Substitutions in an antibody Fv against an IS3/IS911 family transposase

A tyrosine projects from a helix of the target, a bacterial transposase IS3/IS911 family protein, and loops from both chains of the starting antibody Fv gather around it. The structures and outcomes described here are all computed predictions, with no binding measurements behind them.

Target sequence: MKRPESAYMTTETKQKYTAEYKDNAVKRANESSNVAETARELGIKPNTLYNWVYQFSQRTNPDKPERTDEHLYDELKQLRKEVARLKEERDILKKAAAYFARETR

Starting Fv: VH: EVQLVQSGAEVKKPGSSVKVSCKASGGNFSRNPISWVRQAPGQGLEWMGVIVIKDDFTNYAQKFQGRVTITADESTSTAYMELSSLRSEDTAVYYCARGGLLTPYFDYWGQGTLVTVSS VL: NFMLTQPHSVSESPGKTVTISCTRSSGSIGSMSVQWYQQRPGSAPTTVIYENSRRPSGVPDRFSGSIDSSSNSASLTISGLKTEDEADYYCQSSEGLFEPIVFGGGTKLTVL

Computed backbone of the complex, before any changes:
């Protein structure tokens, strides 16, 4: 889809953004590692872009808001704990195997 | 499990500054924003500002603009809040609170730091 | 800028149900999510409701939250009241993500 001329934003055009411009800005922000820097590159306030990203994220499942960032965060937290435990167990077993390889030939 | 552990209580004179630390353990420090919220004795909660650590972005409540500075040190997983030009009405418990991933709520709170400003 | 108004105190007997209101002064209550925090004396707040009606892991299902567009308000409802529910409760919202956060004035819940 081509951008209409009304989607062109300048430093002189305050607080007037087309839906298409917002969609493209959000897409760029989601691909970025730094939302605030993306906003500065686009010539908009960081708070504006953060809120566009937030608003668009709320639209992904408006009919089924059953999953939240906190639930995902809790699951991620549990998985990270499990991974850390497994790595510790792996490292202990590696040390034990090396020890026994030296002690028993 | 995420934990936010704050520095100890402080007694300050009017006109001085205080810098409170908030050390995070567990989780991914840089991904979650850290806010600072204070509570004067017998009063409600008052938001002071936020840092989005991964983006090095801050925003402050208008009331504290010019007096508050929020920073973070990723190498120590520690956020800081510095409040300058202290007055007696700045006597409060200061909390750090962690936000969710691009969400408007707090999921973990520090234990609080009492800052007393006395003449 | 808007305000969130809560009753100063509410009380109810163990086993009963209490509702704490949170009324937004301007703009729509539905424009941003409402959170609820519980604070016991001498302790830091903890989250009991987020995104209007969701409970963090570990919060009992007797805590529920809702919003009402017609009264421009949010509500925290606690059923099956227990003495350990005695605390201050704060609602919270904002104009947007990383915009200034507004807390309600707080409600002291007494369980008789």
């Amino acid at each position: 889809m081509k951008r209409p001329e009304s989607a062109y934003m300048t430093t002189e055009t305050k607080q007037k953004y087309t839906a298409e411009y917002k969609d493209n800005a959000v897409k760029r922000a989601n691909e970025s590692s730094n939302v605030a820097e993306t906003a500065r590159e686009l010539g908009i306030k960081p708070n504006t872009l953060y809120n566009w990203v937030y608003q668009f994220s709320q639209r992904t499942n408006p009919d089924k808001p059953e999953r939240t960032d906190e639930h995902l965060y809790d699951e991620l937290k549990q998985l990270r704990k499990e991974v850390a435990r497994l790595k510790e167990e792996r490292d202990i077993l590696k040390k034990a195997a090396a020890y026994f390889a030296r002690e028993t030939r | 499990e995420v934990q936010l552990v704050q520095s100890g209580a402080e007694v300050k004179k009017p006109g001085s500054s205080v810098k409170v630390s908030c050390k995070a353990s567990g989780g991914n420090f840089s991904r979650n924003p850290i806010s600072w919220v204070r509570q004067a004795p017998g009063q409600g909660l008052e938001w002071m500002g936020v840092i989005v650590i991964k983006d090095d972005f801050t925003n402050y409540a208008q009331k504290f603009q010019g007096r508050v500075t929020i920073t973070a040190d990723e190498s120590t997983s520690t956020a800081y809040m510095e409040l300058s030009s202290l007055r007696s009405e700045d006597t409060a418990v200061y909390y750090c609170a962690r936000g969710g991933l691009l969400t408007p709520y707090f999921d973990y709170w520090g234990q609080g730091t009492l800052v007393t400003v006395s003449s | 800028n808007f305000m969130l108004t809560q009753p100063h105190s509410v009380s109810e007997s163990p086993g009963k149900t209490v509702t704490i209101s949170c009324t937004r002064s301007s703009g729509s209550i539905g424009s941003m999510s409402v959170q609820w925090y519980q604070q016991r004396p001498g302790s830091a707040p903890t989250t009991v409701i987020y995104e209007n009606s969701r409970r963090p892991s570990g919060v009992p299902d007797r805590f529920s939250g809702s919003i009402d567009s017609s009264s421009n308000s949010a509500s925290l409802t606690i059923s099956g009241l227990k003495t350990e529910d005695e605390a201050d409760y704060y609602c919270q919202s904002s104009e947007g993500l990383f915009e200034p956060i507004v807390f309600g004035g707080g409600t002291k819940l007494t369980v008789l």

HC and LC mark the binder's heavy and light chains, each numbered sequentially rather than by an antibody convention. That tyrosine is target Tyr50. At the start, HC Val52, HC Phe57, HC Leu102 and LC Phe98 lie against it, and HC Asp55 forms a hydrogen bond with it. Each step is compared with the parent sequence, the best design up to that point.

Q: What comes of changing LC serine 57 to asparagine and LC glycine 96 to proline?

A: The pair is computed to be unfavorable and is dropped. LC Ser57 in CDR-L2 has no lasting target contact, while LC Gly96 in CDR-L3 grazes target Asn51. The variant cannot be placed reliably on the target. Proline may restrict a backbone shape that glycine allows, but the two effects cannot be separated.

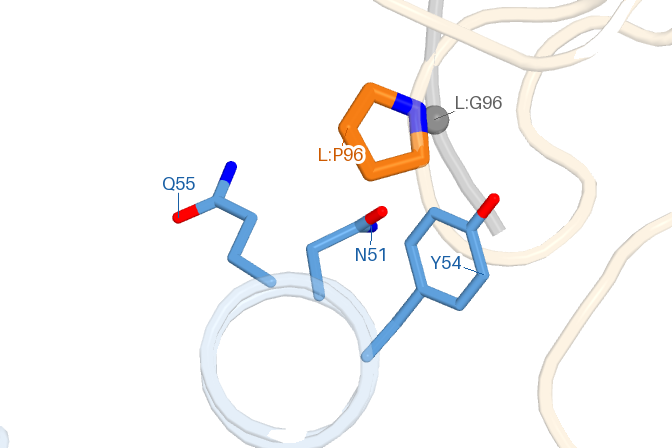
LC glycine 96 (gray) to proline (orange) is overlaid on the parent pose, with target Asn51, Tyr54 and Gln55 in blue. In every panel, a dashed line is a polar contact in that particular model; only those that persist from model to model count as bonds in the text.

Q: How about HC asparagine 32 to glutamine with HC phenylalanine 57 to proline?

A: This variant is inferior by the score, so the parent sequence stays. HC Phe57 in CDR-H2 rests against target Ala36, Pro46 and Tyr50, whereas HC Asn32 has no steady partner. No dependable pose emerges afterward. Losing the aromatic ring is a plausible cause, though the glutamine may contribute.

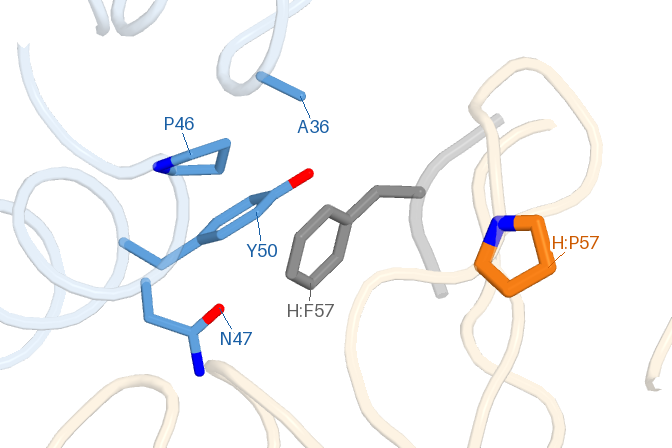
HC phenylalanine 57 to proline is overlaid on the parent pose beside target Ala36, Pro46, Asn47 and Tyr50.

Q: What does HC phenylalanine 57 to tyrosine do?

A: The modelled interface improves, and the substitution is carried forward. The ring still meets target Ala36, Pro46 and Tyr50, and the residue now also touches and hydrogen-bonds to target Asn47. The pose shifts, and HC Leu101 leaves target Tyr73. Tyrosine probably suits this spot because it keeps the nonpolar packing while offering a hydroxyl to the polar edge of the patch.

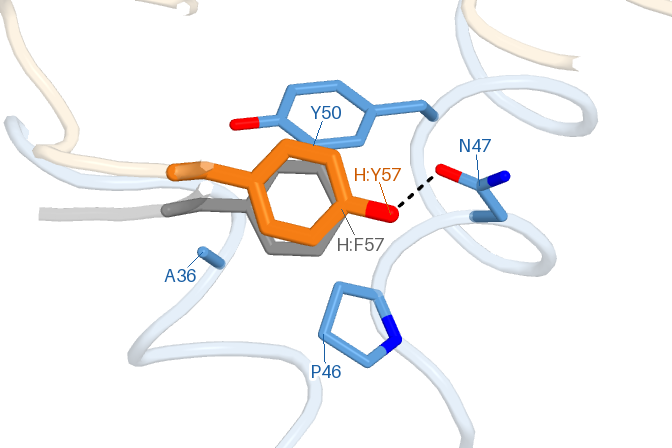
HC phenylalanine 57 to tyrosine is shown with target Ala36, Pro46, Asn47 and Tyr50.

Q: And HC arginine 31 to tyrosine?

A: It is predicted to be tolerated, with no clear gain, and is not kept. HC Arg31 in CDR-H1 lies against target Gln78, while the tyrosine finds no regular partner in a shifted pose. That contact therefore seems to matter little.

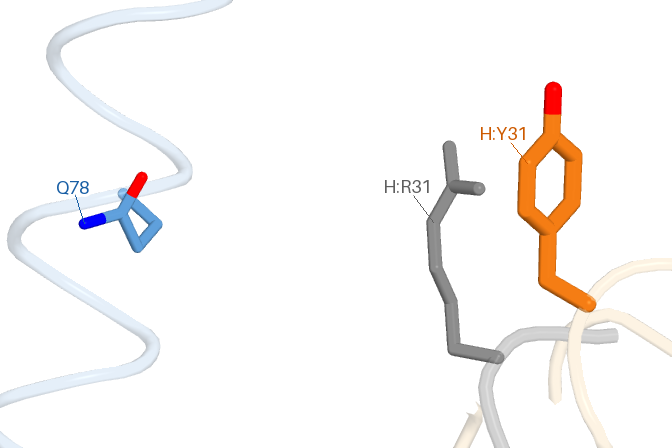
HC arginine 31 to tyrosine appears with target Gln78.

Q: What follows from HC aspartate 55 to leucine plus LC glutamate 99 to glutamine?

A: The modelled interface deteriorates sharply, and both are discarded. HC Asp55 in CDR-H2 sits against target Asn34 and Val35, hydrogen-bonding to the Val35 backbone and to target Tyr50. LC Glu99 in CDR-L3 hydrogen-bonds to target Asn47. The variant has no trustworthy pose. Leucine's side chain cannot form hydrogen bonds while glutamine's can, so leucine is the likelier culprit, although this step does not isolate it.

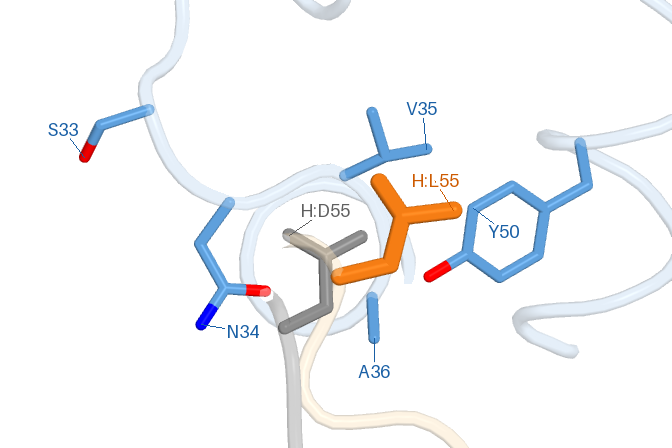
HC aspartate 55 to leucine is overlaid on the parent pose near target Asn34, Val35 and Tyr50.

Q: How does the design respond to LC leucine 97 to glycine and LC phenylalanine 98 to tyrosine?

A: Together they are predicted to be severely damaging, and neither is kept. LC Leu97 leans on target Tyr54 and LC Phe98 on target Tyr50, while their backbones hydrogen-bond to target Asn51 and Asn47, respectively. The variant's placement is uncertain. Glycine removes a hydrophobic side chain and may loosen the loop, and the added hydroxyl may fit poorly.

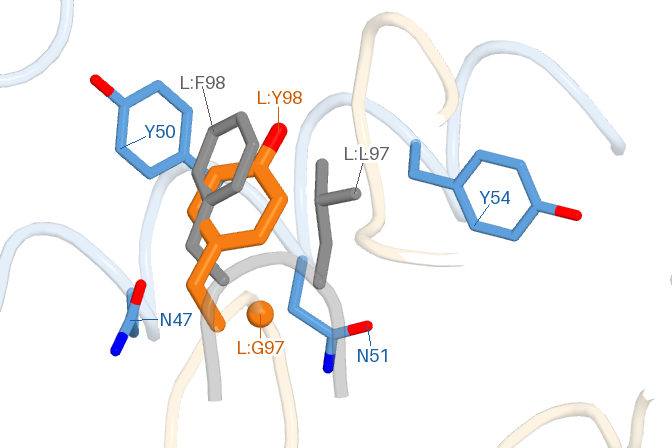
LC leucine 97 to glycine and LC phenylalanine 98 to tyrosine are shown with target Asn47, Tyr50, Asn51 and Tyr54.

Q: What is the effect of HC valine 52 to leucine?

A: It is computed to be strongly unfavorable, and valine stays. HC Val52 in CDR-H2 presses against target Tyr50, and with leucine no credible pose is found. Both are hydrophobic, so shape is the probable issue: leucine reaches farther and branches later, and may crowd the ring.

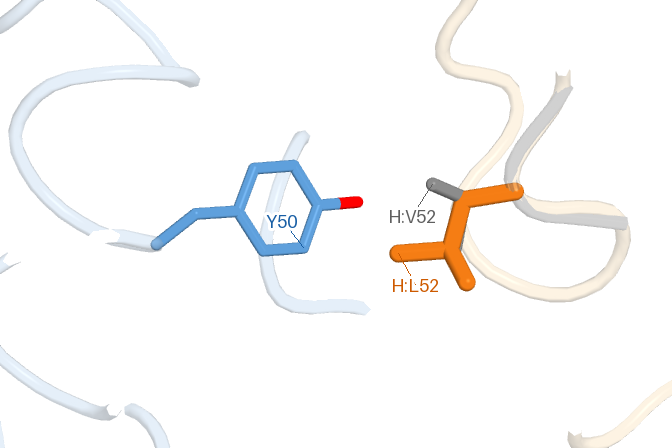
HC valine 52 to leucine is overlaid on the parent pose next to target Tyr50.

Q: What about HC serine 30 to arginine?

A: The variant is superior by the score and becomes the parent sequence. Neither residue makes a sustained target contact from this CDR-H1 position, so the contacts do not explain the gain.

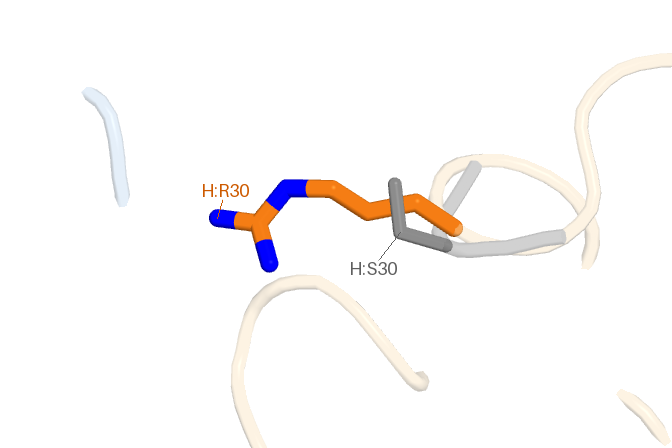
HC serine 30 to arginine is shown, with no target residue close enough to draw.

Q: How do HC asparagine 32 to leucine and HC proline 33 to threonine fare?

A: The pair is predicted to be advantageous, and both join the parent sequence. These CDR-H1 positions have no steady hold on the target before or after. An indirect effect on loop shape is conceivable, but neither substitution can be credited alone.

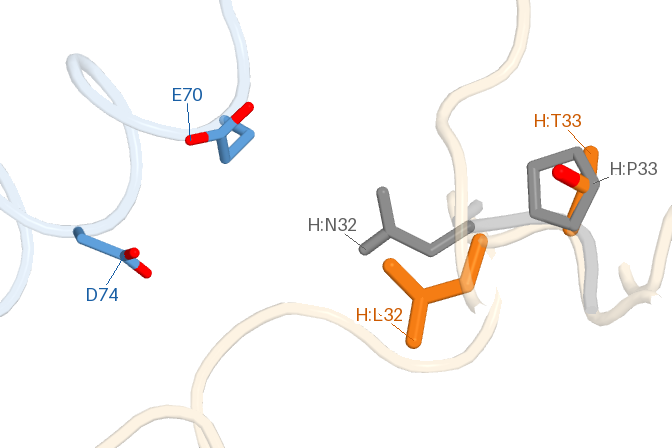
HC asparagine 32 to leucine and HC proline 33 to threonine appear with target Glu70 and Asp74.

Q: With CDR-H1 altered, what does HC valine 52 to leucine do now?

A: It is far inferior by the score and is again rejected. Valine still contacts target Tyr50, and the leucine variant again lacks a reliable pose. The same result in two backgrounds supports the idea of a tight local fit.

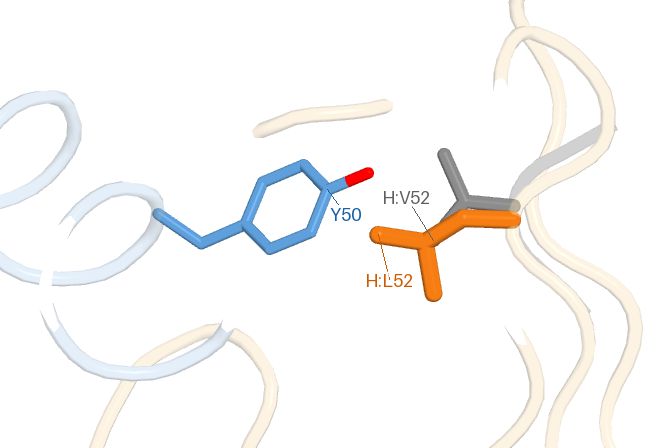
HC valine 52 to leucine is overlaid on the current parent pose beside target Tyr50.

Q: What happens with HC tyrosine 57 to isoleucine and LC arginine 55 to glutamate?

A: The modelled interface deteriorates greatly, so the parent sequence stands. HC Tyr57 spans target Ala36, Pro46, Asn47 and Tyr50, while LC Arg55 in CDR-L2 has no consistent contact. The new contacts cannot be read with confidence. Isoleucine offers neither a ring nor a hydroxyl for target Asn47, which may explain the loss, though the charge reversal could also matter.

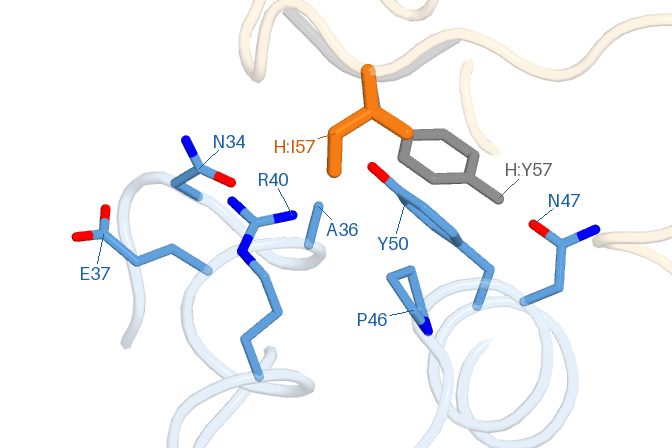
HC tyrosine 57 to isoleucine is overlaid on the parent pose near target Ala36, Pro46, Asn47 and Tyr50.

Q: And LC glycine 96 to glutamate?

A: This substitution is predicted to be highly damaging and is set aside. Glycine brushes target Asn51, whereas glutamate, in a shifted pose, just reaches target Arg80. HC Tyr57, LC Glu99 and the LC Phe98 backbone all lose their hydrogen bonds to target Asn47. HC Lys54 and HC Leu101 now meet target Glu70, and HC Leu102 meets target Asp69, apparently without compensating. As with proline earlier, the loop may need glycine's small size or flexibility.

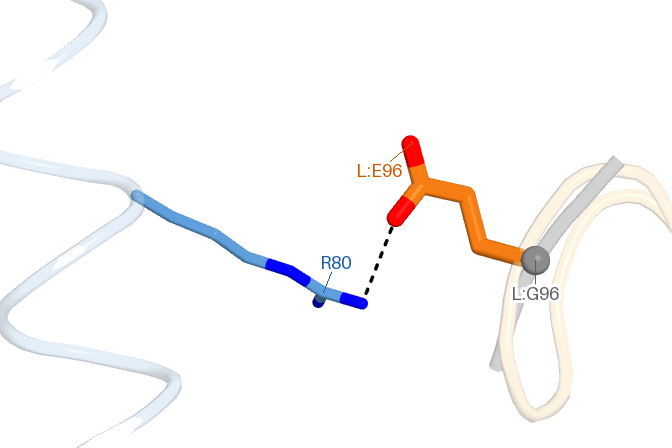
LC glycine 96 to glutamate is shown with target Arg80, the parent binder overlaid on the new pose.

Q: What results from HC leucine 102 to tyrosine with LC methionine 32 to glycine?

A: The combination is computed to be unfavorable and is not adopted. HC Leu102 in CDR-H3 by now rests on target Val53, and tyrosine reaches both Val53 and target Tyr50. The pose moves, bringing HC Tyr105 against target Arg67. In CDR-L1, however, glycine gives up methionine's contact with target Tyr54. That loss may outweigh the added packing, or the larger ring may itself be a burden.

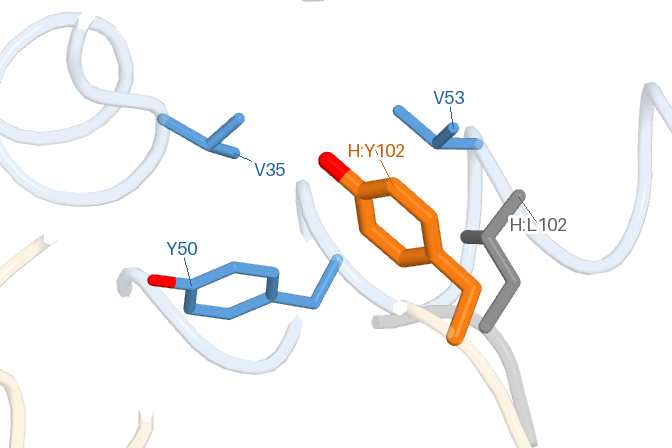
HC leucine 102 to tyrosine is shown with target Val35, Tyr50 and Val53, the parent binder overlaid on the new pose.

Q: How about LC arginine 54 to lysine and LC phenylalanine 98 to tyrosine?

A: By the score this variant is much inferior, and it is dropped. LC Arg54 at this stage only skims target Pro62, Asp63, Pro65 and Glu66, while LC Phe98 engages target Tyr50 and Asn47. No convincing pose remains. Both variants carrying LC Tyr98 fare very poorly, suggesting that a hydroxyl is unwelcome here, but neither tests it alone.

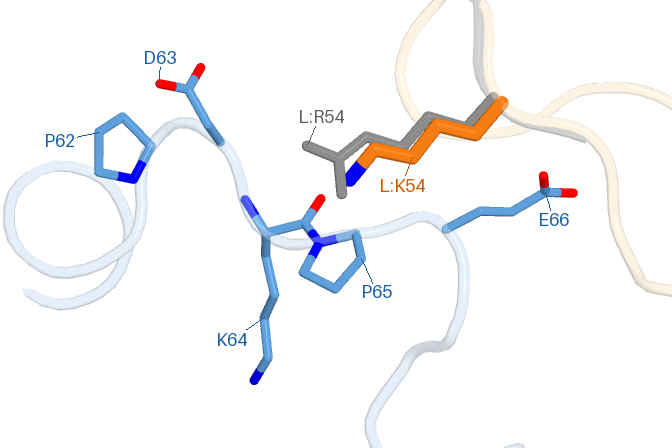
LC arginine 54 to lysine is overlaid on the parent pose along target Pro62 through Glu66.

Q: What does HC aspartate 55 to lysine bring?

A: It is computed to be very unfavorable, and aspartate remains. Aspartate's short carboxylate can accept hydrogen bonds from the target's Val35 backbone and Tyr50, whereas the lysine variant has no well-defined pose. Neither lysine nor the earlier leucine has an acceptor in its side chain, which plausibly accounts for both results.

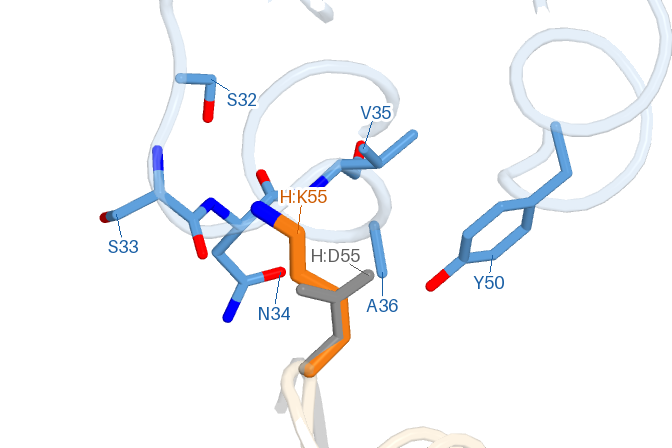
HC aspartate 55 to lysine is overlaid on the parent pose near target Asn34, Val35, Ala36 and Tyr50.

Q: What comes of HC tyrosine 108 to phenylalanine?

A: The variant is about level by the score, so the parent sequence is retained. HC Tyr108 in CDR-H3 touches target Glu70, while phenylalanine has no persistent contact. The hydroxyl and that contact both appear dispensable.

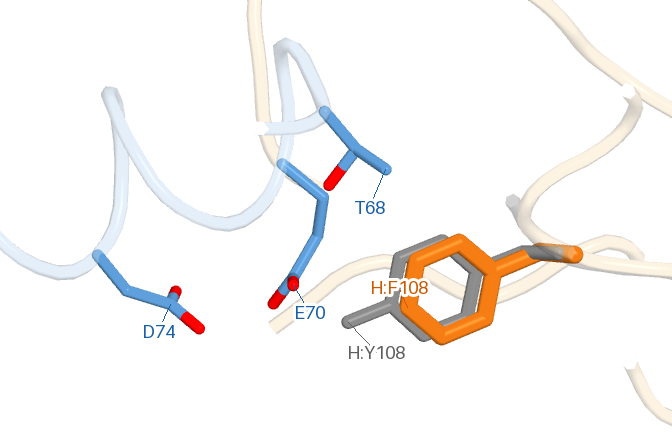
HC tyrosine 108 to phenylalanine is shown with target Thr68, Glu70 and Asp74.

The best design overall carries HC serine 30 to arginine, asparagine 32 to leucine, proline 33 to threonine and phenylalanine 57 to tyrosine, with the LC unchanged. It is far superior to the start by the score, and its interface is predicted with moderate confidence.

Final Fv: VH: EVQLVQSGAEVKKPGSSVKVSCKASGGNFRRLTISWVRQAPGQGLEWMGVIVIKDDYTNYAQKFQGRVTITADESTSTAYMELSSLRSEDTAVYYCARGGLLTPYFDYWGQGTLVTVSS VL: NFMLTQPHSVSESPGKTVTISCTRSSGSIGSMSVQWYQQRPGSAPTTVIYENSRRPSGVPDRFSGSIDSSSNSASLTISGLKTEDEADYYCQSSEGLFEPIVFGGGTKLTVL

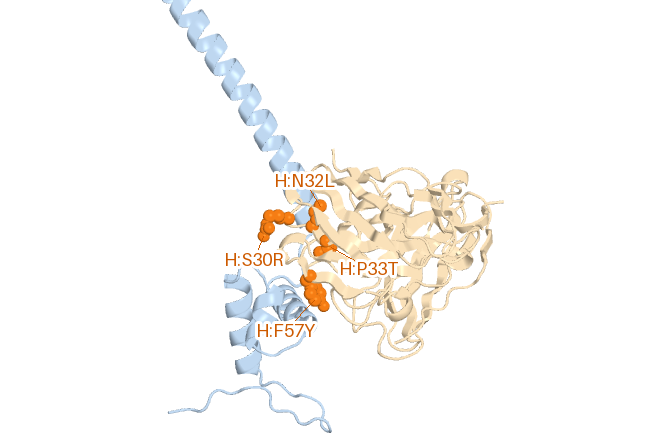
The whole final complex shows the target in pale blue, the binder in pale orange and the side chains that differ from the start as orange spheres.

The predictions favor a binder that fits closely around target Tyr50 and satisfies the polar groups nearby. In CDR-H2, that means a compact valine at HC 52, a short hydrogen-bond acceptor, aspartate, at HC 55, and a tyrosine at HC 57 that both packs and bonds to target Asn47. In CDR-L3, the favored arrangement keeps LC Gly96, hydrophobic LC Leu97 and Phe98, and polar LC Glu99, with hydrogen bonds to target Asn47 and Asn51. Nonpolar LC Met32 and HC Pro104 join LC Leu97 against target Tyr54. Of these LC positions, only 96 is tested alone. The predictions also favor HC Arg30 and the HC Leu32 and Thr33 pair, for reasons the contacts leave open.

They argue against a longer side chain at HC 52, a positive or nonpolar one at HC 55, loss of the ring at HC 57 and replacement of the glycine at LC 96. They also disfavor trading the hydrogen bonds at target Asn47 for packing elsewhere.